# A nanobody against a bacterial nucleotidyltransferase domain-containing protein

Target sequence: MLSETDQQIVNRFKGLLHEQGVPVEDLIVFGSRARGDAETDSDLDILIVVSRKDKEVVRIVDHCAWEIGFNESIIIQPVVMTHQQAYESPERVSLLMQAVREEGVHV

Starting nanobody, numbered sequentially: QVQLQESGGGLVEAGGSLRLSCLGSGLGSDFVIMGWFRQAPGKEREFVASISLITGSTNYADSVKGRFTISRDNAKNTVYLQMSSLKPEDTAVYYCAGLTEGYQRVWGQGTQVTVSS

All structures here were computer models, and every effect on binding was predicted from them rather than measured.

## CDR1 and CDR2 along the target helix

The first variant combined G35A and I54T. G35, in CDR1, only grazed the target's F70, while I54, in CDR2, lay against the target's H63. Predicted affinity decreased sharply, and no reliable binding mode emerged. Alanine may have crowded the interface, or threonine covered H63 less well. The starting sequence remained the working design.

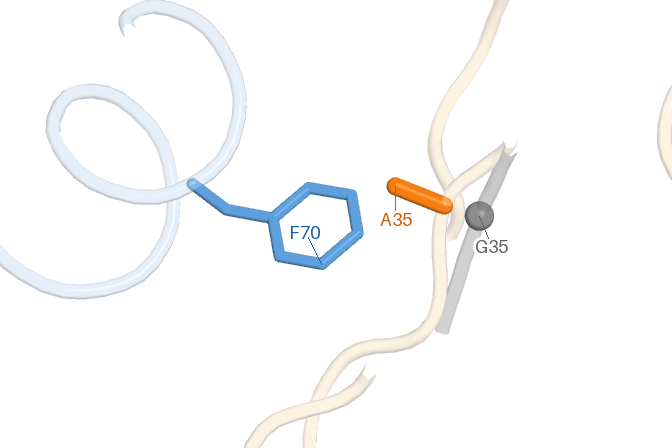
G35A near target F70, overlaid on the earlier pose, with the old side chain gray, the new one orange and target residues blue. Only one of the repeated predictions is pictured each time, with dashes for its possible hydrogen bonds; the text follows the consensus of the predictions, so the two can differ.

S52N altered a CDR2 serine that had no consistent contact with the target. Predicted affinity fell steeply, and the model could not settle on a complex. The contacts did not explain this, though a small residue here may support the loop's shape.

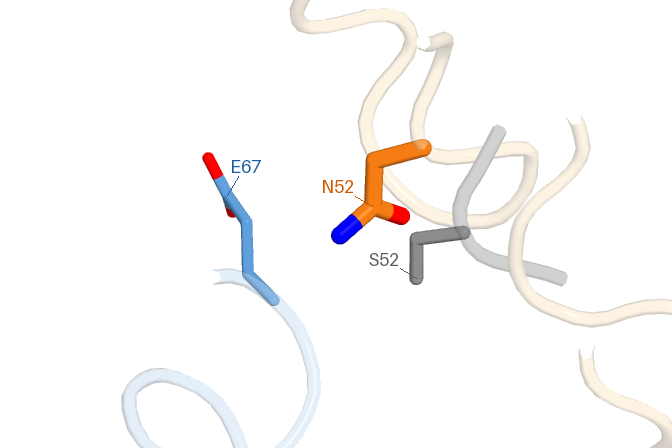
S52N with target E67.

Next came V32L and I33Q in CDR1. V32 rested on target W66, and I33 against W66, E67 and F70. The result was a large decrease in predicted affinity, with no dependable pose. A polar amide may suit this largely aromatic patch poorly, although leucine's extra bulk could also have contributed.

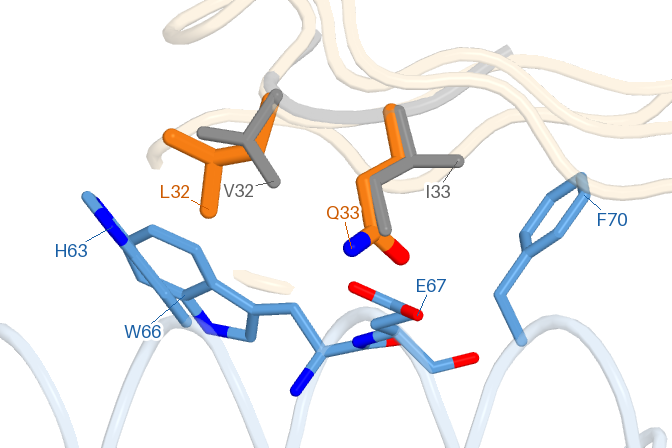
V32L and I33Q overlaid on the earlier pose, with target H63, W66, E67 and F70.

V32T and I33V changed the same pair, together with Y103G in CDR3. Y103 had hydrogen-bonded to target D62 and W66 and lain against W66, I75 and P78. Predicted affinity dropped heavily, and the binder's placement became uncertain. Every substitution removed nonpolar surface beside W66, a plausible combined cost.

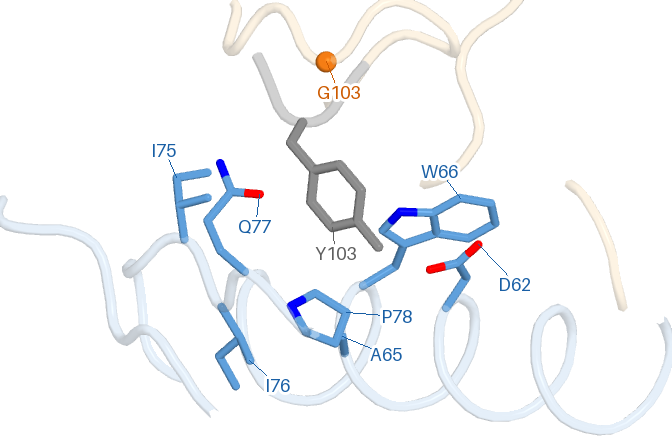
Y103G overlaid on the earlier pose, with target D62, W66, I75 and P78 among the residues drawn.

## CDR2 and the target's glutamates

I33M replaced the isoleucine touching target W66, E67 and F70, while S57D replaced a CDR2 serine that brushed E67. Predicted affinity decreased greatly. The binder shifted: M33 kept only W66, D57 met target R59, and the binder's V32 and S50 lost their packing against W66 and F70, respectively. Repulsion between aspartate and E67 was a plausible cause, though it was not isolated.

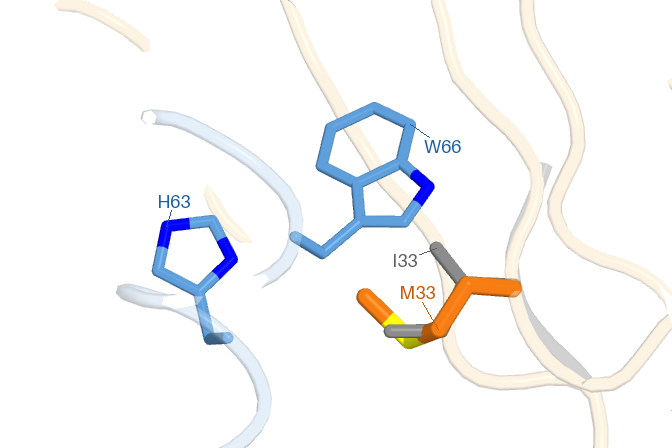
I33M with target H63 and W66, the old binder overlaid on the new pose.

I54T returned alongside N59I, altering the isoleucine against target H63 and a CDR2 asparagine that hydrogen-bonded to target E67. A steep decrease in predicted affinity followed, without a trustworthy pose. Isoleucine's side chain cannot make that hydrogen bond, but I54T had now appeared in two weakened variants and could equally have been responsible.

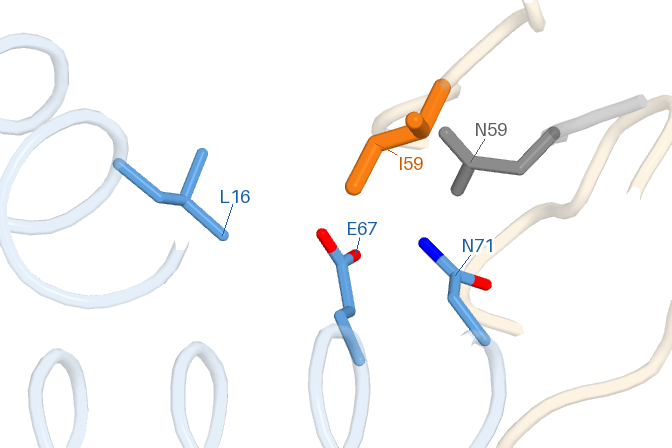
N59I with target L16, E67 and N71.

I54H and S57R changed the residue lying against target H63 and the serine at the edge of E67. Predicted affinity increased. H54 touched both H63 and W66, and R57 formed salt bridges with target E19 and E67. Arginine's long, positively charged side chain probably suited these glutamates, though histidine may have shared the credit. This variant became the working design.

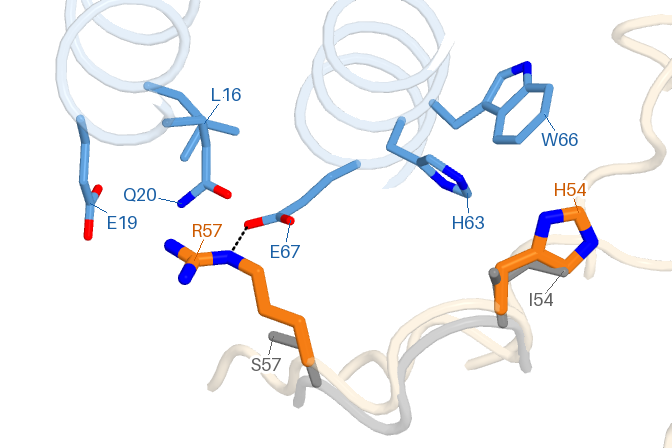
I54H and S57R with target E19, H63, W66, E67 and their neighbours.

S52R put another arginine in CDR2, replacing the serine that lacked a stable target contact. Predicted affinity decreased markedly. R52 formed a salt bridge with target E67 and touched H63, but the pose moved and the binder's E101 lost contact with W66. As with asparagine, a larger residue seemed hard to accommodate here, even with a new salt bridge.

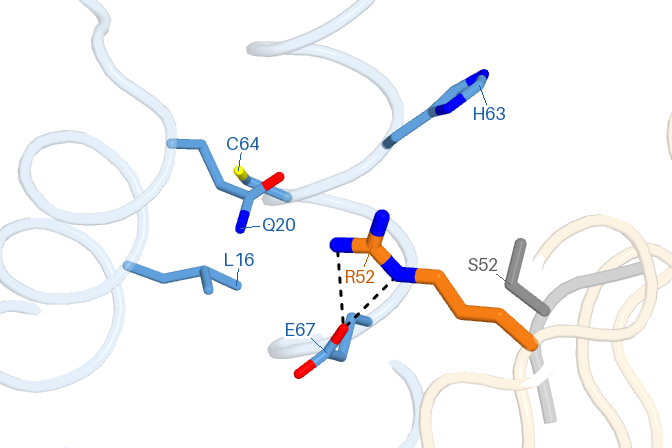
S52R with target H63, E67 and nearby residues.

S52R was then combined with V32P and N59P, which replaced the valine on target W66 and the asparagine bonded to E67. Predicted affinity decreased. R52 again paired with E67, but P32 made no lasting contact and P59 only skimmed E67 and N71. The binder's E101 and Y103 also came away from W66 and I75, respectively. These losses probably outweighed the salt bridge.

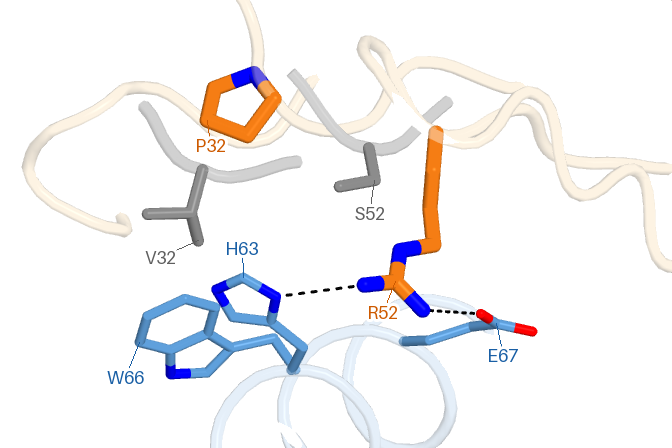
S52R and V32P with target H63, W66 and E67.

R57T and R105N each replaced an arginine. R57 bridged to target E19 and E67, while R105, in CDR3, lay against target F70 and S73 and hydrogen-bonded to the backbone of G69 and F70. Predicted affinity fell a long way, and no convincing complex was modelled. The shorter, neutral replacements probably could not maintain these polar links.

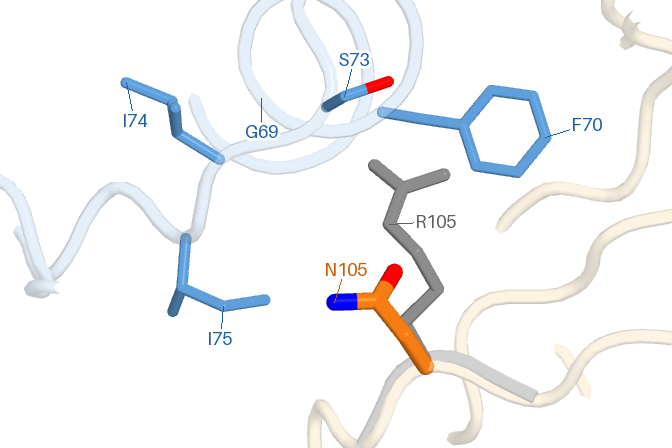
R105N overlaid on the earlier pose, with target G69, F70, S73, I74 and I75.

## CDR3 and the loops around W66 and F70

Y103N replaced the tyrosine that, in the working design, hydrogen-bonded to target W66 and lay against W66 and I75. This brought an increase in predicted affinity. N103 retained only the I75 contact, so the contacts did not explain the gain; a smaller side chain may have let CDR3 settle more easily. The substitution was carried forward.

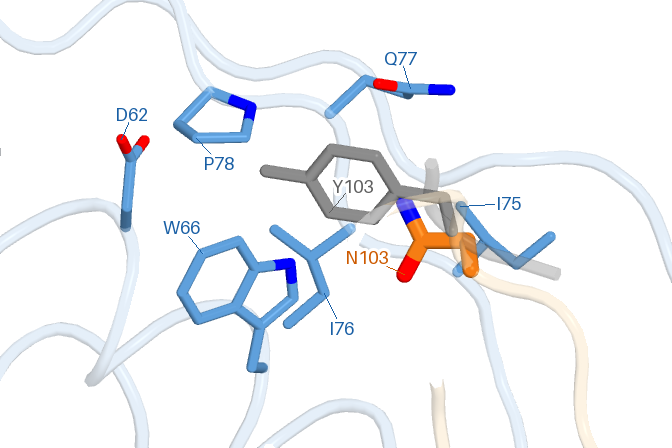
Y103N with target D62, W66 and I75 to P78.

I33M was tried again, with T100D and Q104N. I33 touched target W66, E67 and F70, whereas neither CDR3 residue made a persistent contact. Predicted affinity increased, and all three substitutions joined the working design. M33 kept isoleucine's partners, D100 grazed W66, and N104 still had no regular partner. The binder's E101 gained a backbone hydrogen bond to W66, although its framework F47 left F70. CDR3 may have become better seated, but no substitution could be credited alone. Methionine was evidently tolerated, which pointed to S57D as the earlier liability.

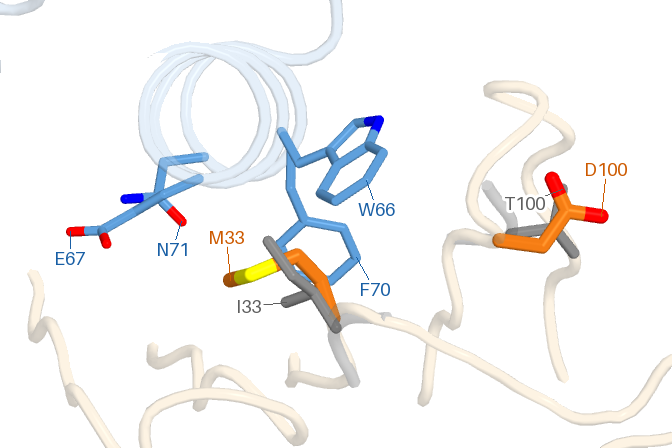
I33M and T100D with target W66, E67, F70 and N71.

A97W exchanged a CDR3 alanine resting against target F70 for tryptophan. Predicted affinity decreased drastically, leaving the pose unresolved. The large indole probably occupied space that F70 needed.

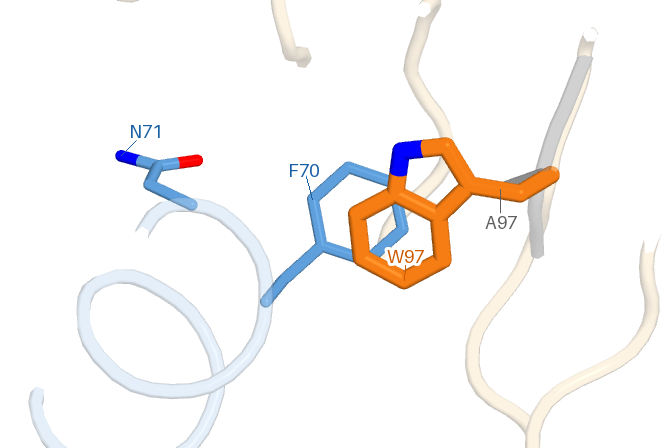
A97W overlaid on the earlier pose, with target F70 and N71.

M33G and N103D altered the methionine spanning target W66, E67 and F70 and the asparagine touching I75. Predicted affinity was much reduced, and the model found no credible arrangement. Glycine removed a side chain from the aromatic patch, and aspartate placed a charge beside nonpolar I75; either could have been costly.

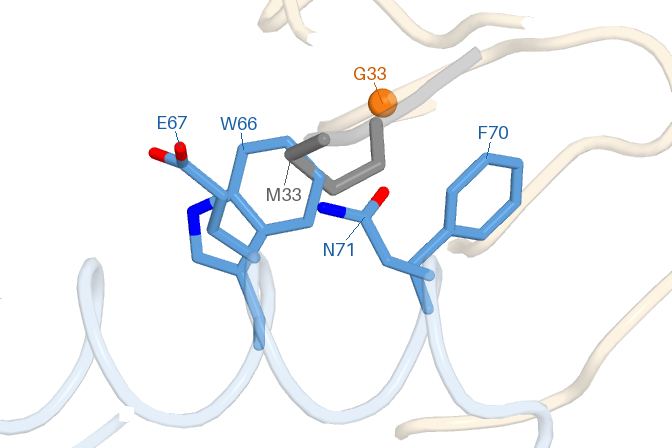
M33G with target W66, E67, F70 and N71.

G98L, L99R and R105W were made together in CDR3. G98 brushed target F70, L99 lay against W66 and F70, and R105 touched F70 and bonded to the backbone of G69 and F70. Predicted affinity decreased strongly. L98 still only brushed F70, and W105 touched it without the hydrogen bonds. R99 bonded to the backbone of G69 and I74 but left W66. The binder's V32 also lost W66, and its H54 and T55 lost H63, suggesting a looser hold on the helix.

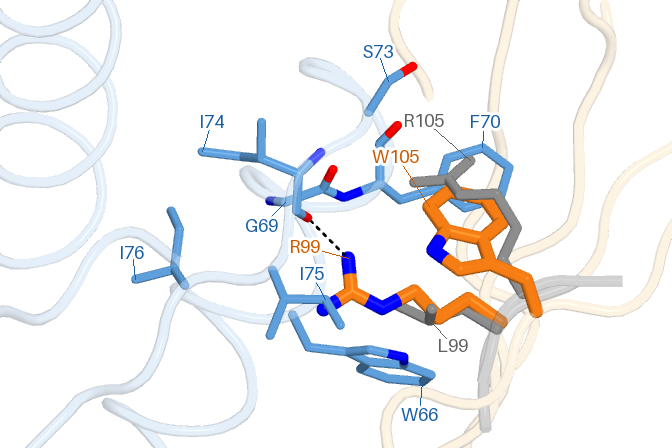
L99R and R105W with target W66, G69, F70 and S73 to I76.

S50I, R57T and N59Q all changed CDR2. S50 touched target F70 and hydrogen-bonded to N71, R57 paired with E19 and E67, and N59 bonded to E67. There was a large decrease in predicted affinity. The binder adopted a different pose, with I50 against target I75, T57 bonded to D43 and Q59 to the backbone of I76. Disrupting the original polar network probably released CDR2 from the helix.

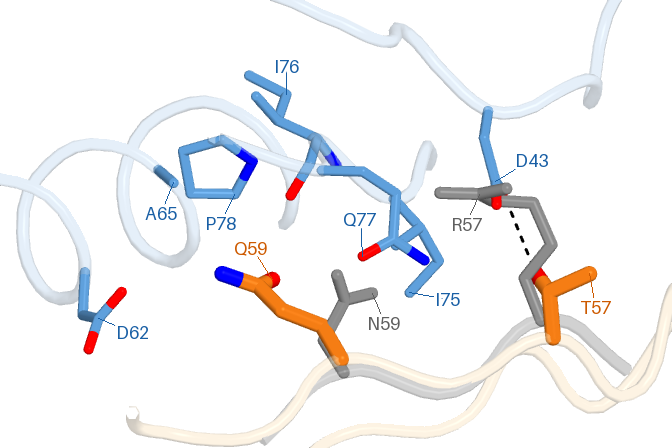
R57T and N59Q with target D43, I76 and nearby residues, the old binder overlaid on the new pose.

## The interface as a whole

The best design carried I33M, I54H, S57R, T100D, Y103N and Q104N. Its interface was modelled with confidence, and its predicted affinity was far higher than at the start.

Final sequence: QVQLQESGGGLVEAGGSLRLSCLGSGLGSDFVMMGWFRQAPGKEREFVASISLHTGRTNYADSVKGRFTISRDNAKNTVYLQMSSLKPEDTAVYYCAGLDEGNNRVWGQGTQVTVSS

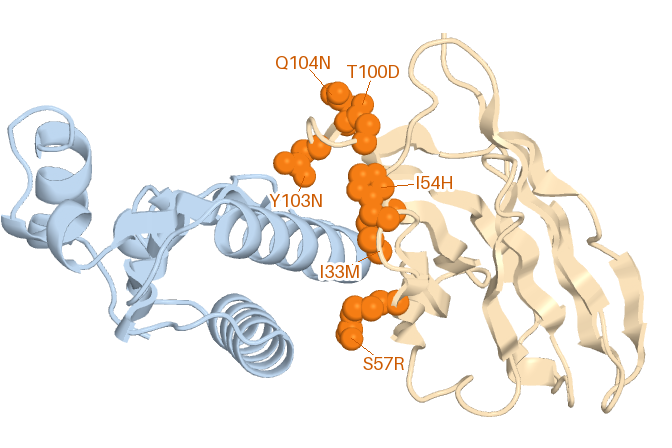
The final complex, with the target pale blue, the binder pale orange and the substituted side chains as orange spheres.

The predictions favored nonpolar cover for target W66 and F70, supplied by the binder's V32, M33, F37, A97 and L99. Around this core, they favored arginine at binder position 57 for E19 and E67, and H54 beside H63. Hydrogen-bonding side chains completed the site: S50 for target N71, N59 for E67, and R105 for the backbone of G69 and F70. At binder position 103, asparagine was preferred to tyrosine.

The clearest things to avoid were tryptophan at binder position 97 and larger residues at 52. Evidence from combined substitutions also argued against aspartate at 57, threonine at 54, a shortened or polar residue at 33, and the loss of either R57 or R105.